Researcher: The starting design is a 73-residue minibinder against a STAS domain-containing protein from Streptomycetaceae.

Target: MLITTTIDDGAAVISPRGEIDFDALPGLLAAARELPQSVTQVTWDLRQALFMDIAGLHLLIQQRLACLDTDRTLTVTGLSQQPLRLIRLAQQLFPAGDWGDFLPGGLWATAA

Starting binder: SRDDIRIEVYYVEVRGRRYRVEVYLDADDRVVAARVFDEETEEELSEPYAIYFPHGRVDEESVAEVLEAYLNQ

This is the structural model for those sequences.
């Protein structure tokens, strides 16, 4: 898994390349944890993460909570077909997780 | 279908107790989620996001091994 982080004037973009699974999760969480305190906007660009399992759901929930706790704006963009299918499944299995917020048109998703 | 997540159900025994394990598979037969229920009481025993399949093979033996590891935590 390659993880590219770019920071421009308080806006961070974290761009994982590869599969978001159990083995990738520690590195992904570390990339977010290492962001400078000056960061106020966090974007997860998932255009190159074409597969995720339940570890990806863990990442999204953890990032929602972490960004709320640190007053950061969270955006998730570039969800491919397979991650979208998994998020829709999460809506069915775990309705308390507010998974619709990550889907197109949701609170955390960027339109286009 | 090619766009659907498929469910496989396994009934396994670990240390004298029986469980029903729902394994969720993507189009490429990759496990994306799993849920564990007590077979007798139907109580869901797994926390959300708690069960990971570290390998791609899914059969009764591998499900029992994953379940035993989860129960020992």
């Amino acid at each position: 898994m390659l993880i590219t982080t770019t920071i421009d004037d308080g806006a961070a973009v974290i761009s994982p390349r590869g599969e978001i699974d159990f083995d990738a999760l520690p590195g992904l969480l570390a990339a977010a944890r290492e962001l400078p305190q000056s960061v106020t906007q966090v974007t997860w660009d998932l255009r190159q993460a074409l597969f995720m399992d339940i570890a990806g759901l863990h990442l999204l929930i953890q990032q929602r909570l972490a960004c709320l706790d640190t007053d950061r704006t969270l955006t998730v963009t570039g969800l491919s077909q397979q991650p979208l299918r998994l998020i829709r499944l999460a809506q069915q299995l775990f309705p308390a997780g507010d998974w619709g917020d990550f889907l197109p048109g949701g609170l955390w998703a960027t339109a286009a | 279908s090619r766009d659907d997540i498929r469910i496989e159900v396994y009934y396994v025994e670990v240390r004298g107790r029986r469980y029903r394990v729902e394994v969720y598979l993507d189009a490429d037969d990759r496990v994306v989620a799993a849920r564990v229920f007590d077979e007798e009481t139907e109580e869901e025993l797994s926390e959300p996001y708690a069960i990971y399949f570290p390998h791609g093979r899914v059969d009764e033996e591998s499900v029992a091994e994953v379940l035993e590891a989860y129960l020992n935590q």

How does it sit?

Modeller: All structures and effects on binding here are computed, not measured. Binder Y49 nestles among target I54, L57, H58, I61, F94 and W99, while binder Y52 meets target F22, I54 and A55. Binder I5 and Y24 lean on the helix carrying target L89, and binder D26 and R30 add salt bridges.

Researcher: Binder loop residue I51 only grazes target I54. Does I51L gain or lose predicted affinity compared with the start?

Modeller: It loses predicted affinity, and no reliable pose emerges. Leucine is the same size but branches differently, so the loop may depend on isoleucine's shape.

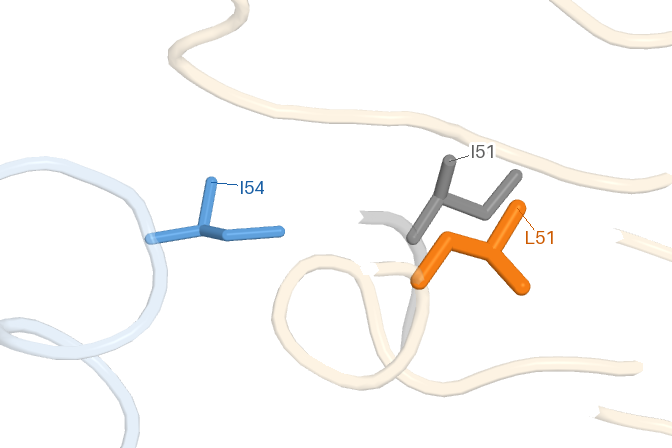
I51L beside target I54, with the old side chain gray, the new one orange and the target blue. Dashes in these pictures mark polar contacts in a single prediction; only those that persist from model to model count as bonds in the text.

Researcher: Binder R30, in a loop, forms a salt bridge with target E19 and rests on target F51. Tell me whether R30W loses or gains affinity in the prediction.

Modeller: It is predicted to lose affinity, and its placement is uncertain. Tryptophan removes the charge and adds a bulky ring system that may fit poorly.

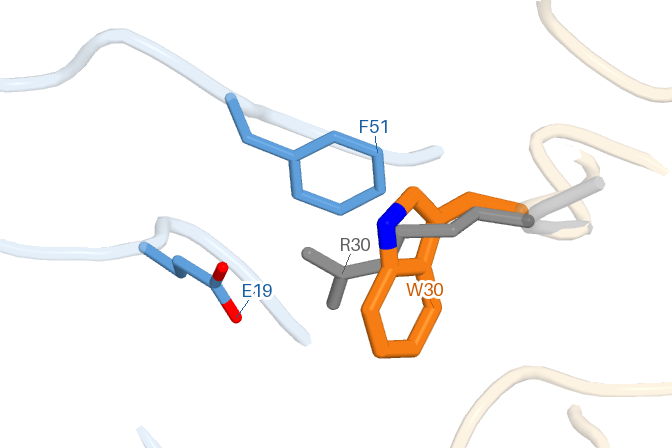
R30W overlaid on the earlier pose, with target E19 and F51.

Researcher: Binder Y24, on strand 2, lies against target L89 and L93. Is Y24H tolerated?

Modeller: No, modelled affinity is lost. There is no dependable pose, but the smaller, more polar histidine probably suits those leucines less well.

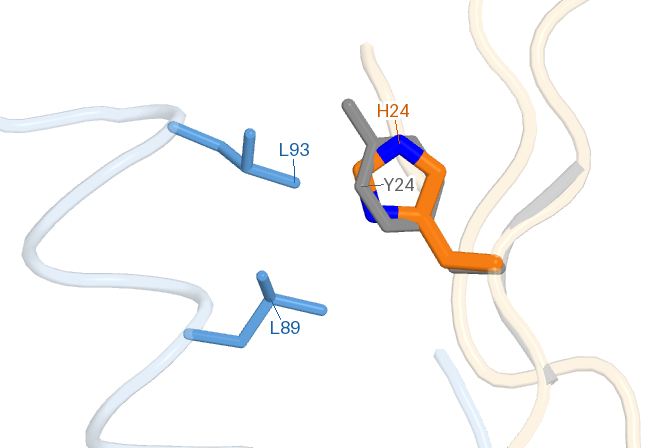
Y24H overlaid on the earlier pose, with target L89 and L93.

Researcher: Binder loop residue R2 has no consistent target contact. Does R2D gain or lose predicted affinity?

Modeller: It loses predicted affinity, so the start remains the current lead. The pose is unresolved, and the contacts do not explain the loss.

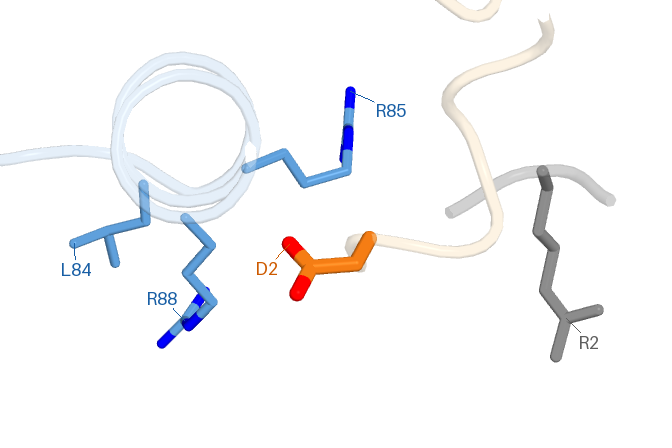
R2D overlaid on the earlier pose, with target L84, R85 and R88.

Researcher: Binder F53, in the loop beside Y52, also lacks a lasting contact. Tell me which way F53G goes.

Modeller: It gains greatly in predicted affinity and becomes the current lead. Glycine makes no stable contact either, but its backbone freedom may help the neighbouring tyrosines settle.

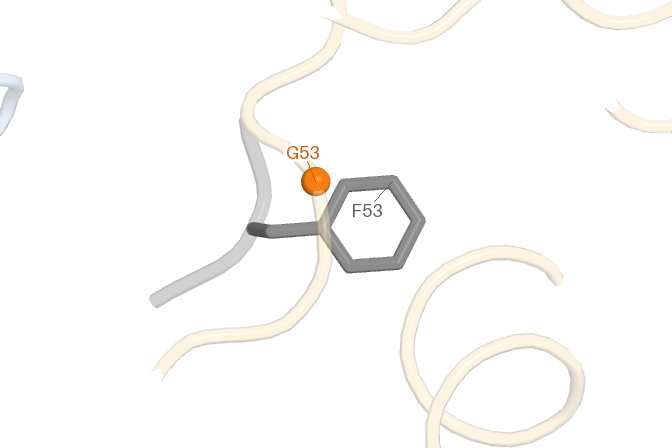
F53G, with no target residue close enough to draw.

Researcher: Binder loop residue D26 hydrogen-bonds to target Q82 and pairs with target R85. Binder V32, on strand 3, touches target F51, D53 and L86 and shares a backbone hydrogen bond with target I54. Is D26N+V32H tolerated?

Modeller: No, computed affinity falls sharply, with no trustworthy pose. Losing a charge or crowding the valine's site could each be responsible.

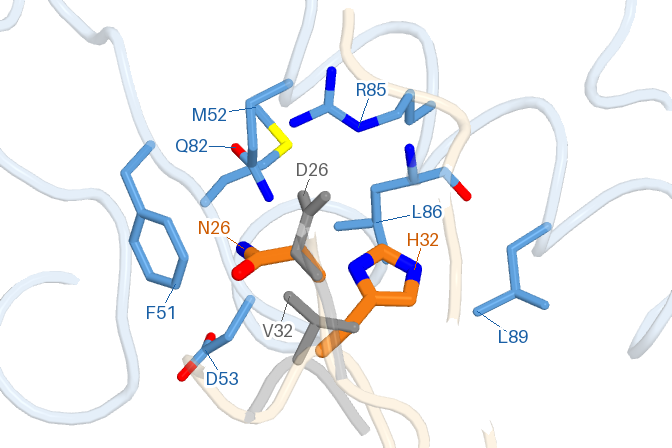
D26N+V32H overlaid on the earlier pose, with target F51, D53, Q82, R85 and L86.

Researcher: Neither R2 nor P54, both in binder loops, holds a target contact. Does R2L+P54L gain or lose predicted affinity?

Modeller: It gains predicted affinity, and both edits join F53G in the current lead. Binder L2 lies against target R85 and L86, and binder L54 brushes target I54. The pose shifts: binder V31 gains a backbone hydrogen bond with target I54, binder Y52 reaches target L25, and binder I5 leaves target R85 and L89. New nonpolar packing may help, though neither edit can be credited alone.

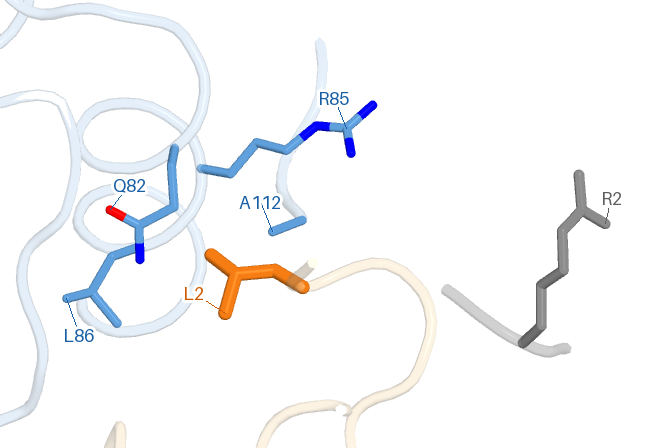
R2L with target Q82, R85 and L86, the old binder overlaid on the new pose.

Researcher: Binder I51 still just skims target I54. Tell me how I51T fares against the current lead.

Modeller: It loses heavily in modelled affinity and cannot be placed reliably. Threonine keeps the branching but is smaller and polar, suggesting that nonpolar bulk matters too.

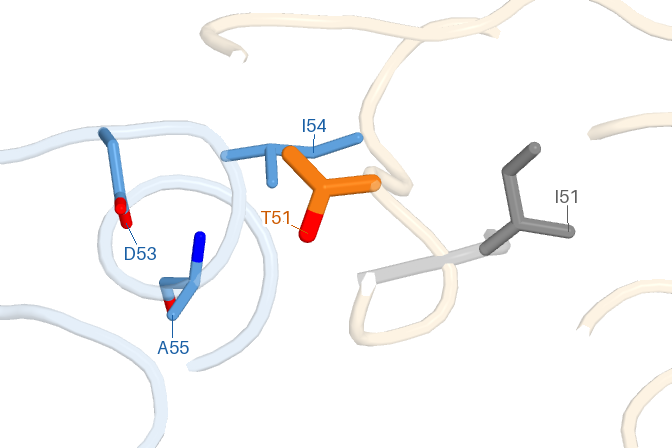
I51T overlaid on the earlier pose, with target D53, I54 and A55.

Researcher: In the binder's loops, D3 forms a salt bridge with target R85, and Y52 contacts target F22, L25, I54 and H58. Is D3L+Y52L tolerated?

Modeller: No, much predicted affinity is lost. Neither leucine keeps a contact, and the shifted pose separates binder V31 from target I54. The missing ring, the missing charge or both may be to blame.

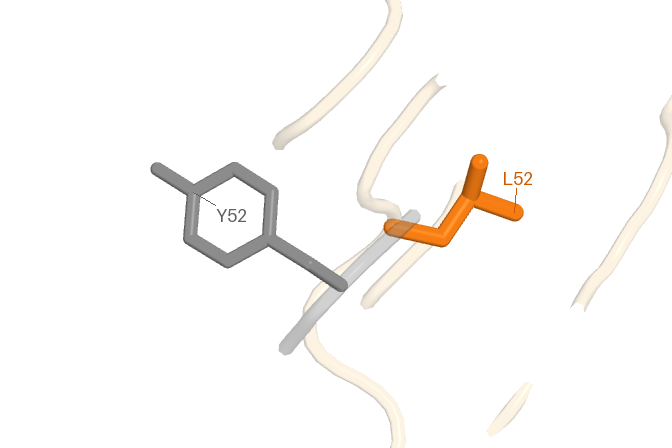
Y52L, the old binder overlaid on the new pose, with no target residue close enough to draw.

Researcher: Binder R30 still pairs with target E19 and touches target F51. Does R30F gain or lose computed affinity?

Modeller: It loses computed affinity. Phenylalanine keeps target F51 without the salt bridge; binder I5 regains target L89, but binder Y49 loses target H58. As with tryptophan, an aromatic ring seems unsuitable here.

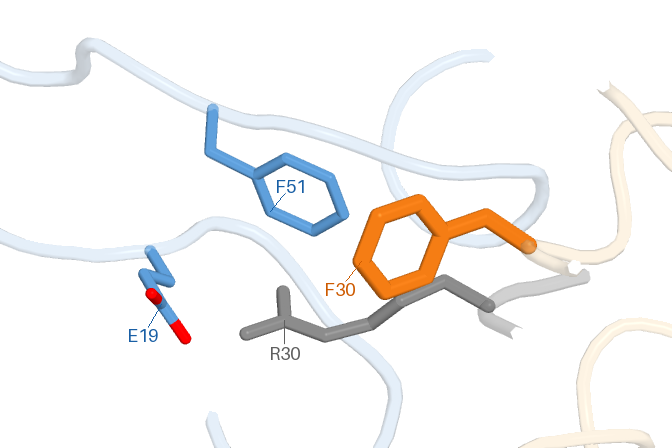
R30F with target E19 and F51.

Researcher: Binder R35, on strand 3, now only brushes target L93, while binder Y52 sits among target F22, L25, I54 and H58. Tell me which way R35M+Y52H goes.

Modeller: Predicted affinity drops steeply, leaving no clear pose. Histidine may be a poor substitute in that largely nonpolar patch, but the methionine could also contribute.

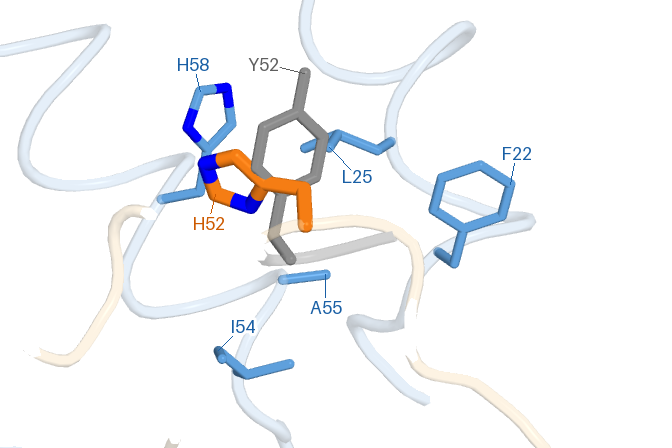
Y52H overlaid on the earlier pose, with target F22, L25, I54 and H58.

Researcher: Binder L2 touches target R85 and L86, and binder V32 also meets target L86. Is L2Y+V32S tolerated?

Modeller: No, the expected loss of affinity is large, and the pose is uncertain. Serine offers less nonpolar surface and favors strands less than valine, though this design alone cannot separate the edits.

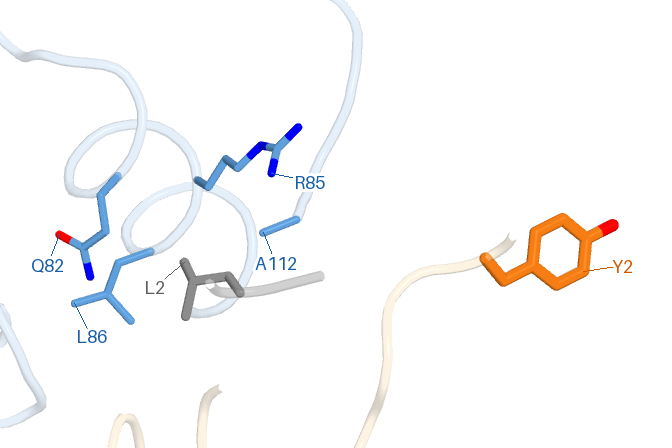
L2Y overlaid on the earlier pose, with target Q82, R85 and L86.

Researcher: R30N replaces the binder arginine that contacts target E19 and F51. Does it gain or lose predicted affinity?

Modeller: Neither; predicted affinity is about conserved, and the current lead stays. Asparagine still touches target F51. The salt bridge thus looks dispensable, and the aromatic replacements probably suffer from their shape or greasiness.

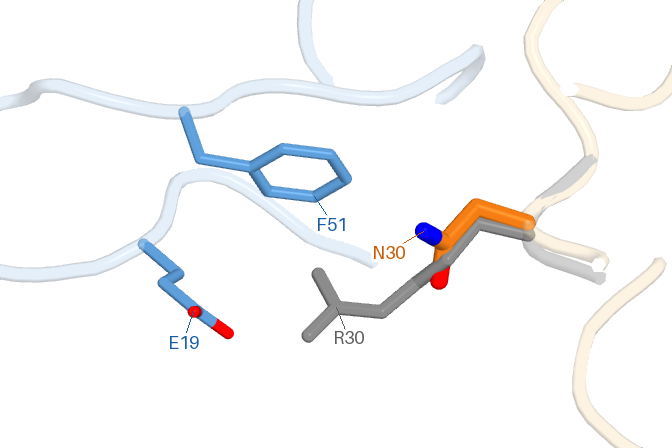
R30N with target E19 and F51.

Researcher: Tell me how L2Y fares alone, replacing the binder leucine against target R85 and L86.

Modeller: Neither a clear gain nor a loss is predicted, so leucine stays. Tyrosine keeps both contacts, reaches target L89 and hydrogen-bonds to target Q82, perhaps offset by binder D3 losing its salt bridge. This points to V32S as the likely problem in the paired design.

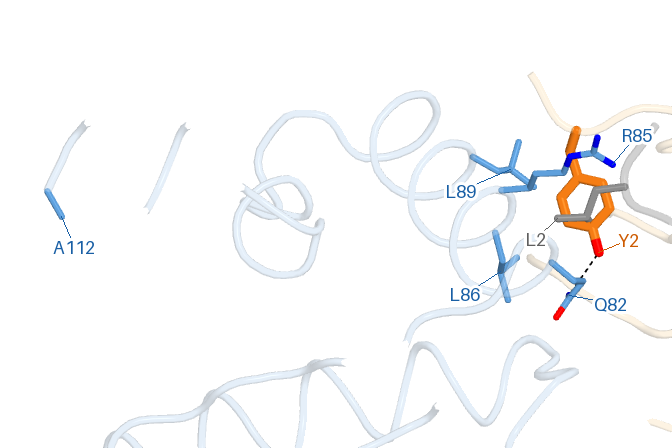
L2Y with target Q82, R85, L86 and L89.

Researcher: Binder G53 now lightly touches target F22. Is G53I tolerated?

Modeller: No, modelled affinity falls a long way. Isoleucine finds no lasting contact, and the pose shifts: binder D4 takes over target R85 from binder D3, and binder V31 leaves target I54. Like phenylalanine, isoleucine may hinder a loop shape that glycine allows.

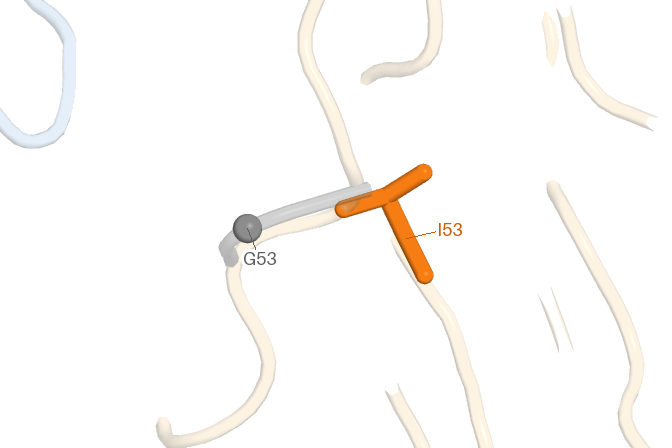
G53I, the old binder overlaid on the new pose, with no target residue close enough to draw.

Researcher: I51D puts a charge where binder I51 grazes target I54. Does it gain or lose predicted affinity?

Modeller: It loses a great deal of predicted affinity. Aspartate meets target F22 in a shifted pose, and the backbone bond to target I54 passes from binder V31 to V32. Together, the replacements suggest that isoleucine supports the binder's own loop.

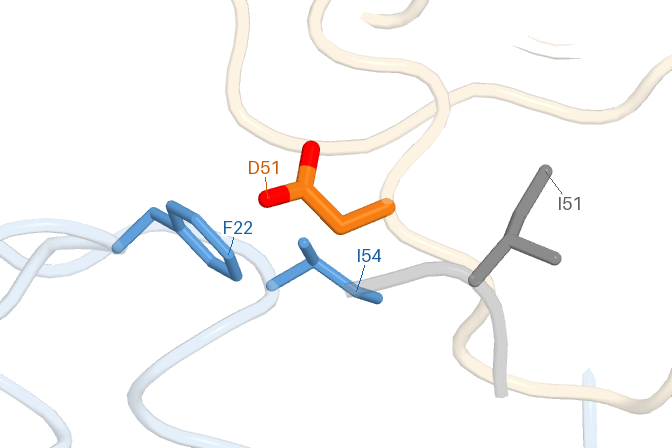
I51D with target F22 and I54.

Researcher: Binder A34, on strand 3, makes only glancing contact with target I54. Tell me which way A34L goes.

Modeller: It gains strongly in predicted affinity and becomes the current lead. Leucine itself holds no target contact, but the pose shifts, bringing binder L2 onto target L93 and binder I5 and V32 onto target L89. The salt bridges of binder D3 and R30 disappear, as does the backbone bond from binder V31. Leucine may repack the binder so that it presents a better nonpolar face.

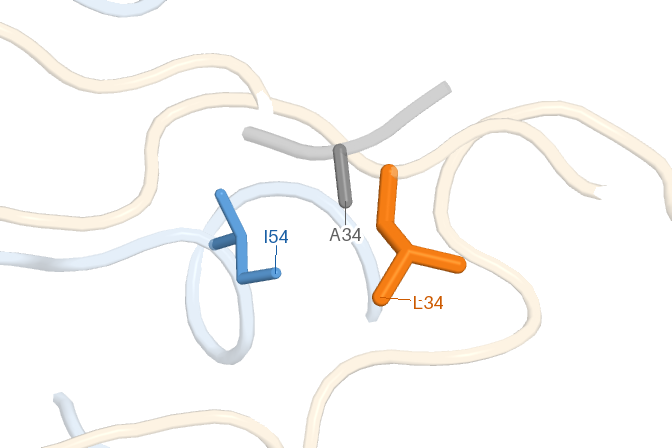
A34L with target I54.

Researcher: Which design is best overall?

Modeller: R2L+A34L+F53G+P54L, predicted to bind far better than the start, with a confidently modelled interface.

Its sequence: SLDDIRIEVYYVEVRGRRYRVEVYLDADDRVVALRVFDEETEEELSEPYAIYGLHGRVDEESVAEVLEAYLNQ

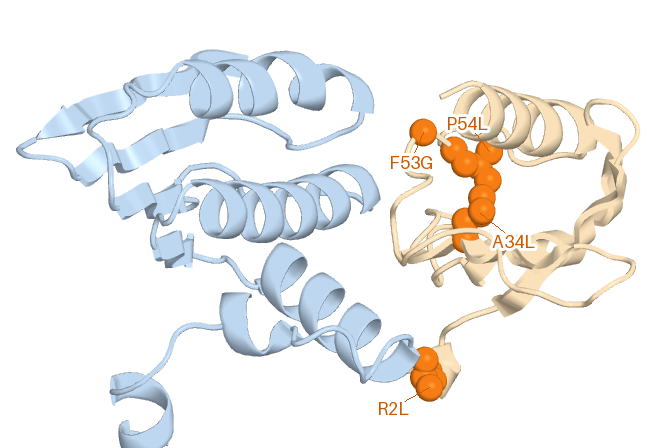
The whole final complex, target pale blue and binder pale orange, with side chains that differ from the start as orange spheres.

Researcher: What does this target want from a binder?

Modeller: The predictions favor broad nonpolar contact built around two aromatic side chains. Binder Y49, never varied here, meets target I54, L57, I61, A90, F94 and W99, while binder Y52 covers target F22, L25, I54, A55 and H58. Binder L2, I5, Y24 and V32 line the target helix from L86 to L93, and binder A33, R35 and P48 surround target F94.

Binder positions with little direct contact matter too: the predictions favor leucine at 34, isoleucine at 51 and glycine at 53. Position 2 accepts leucine or tyrosine, and 30 accepts arginine or asparagine. They disfavor aspartate at 2, histidine at 24, aromatics at 30 and bulk at 53. On the weaker evidence of paired edits, they also disfavor polar residues at 32 and replacing the tyrosine at 52.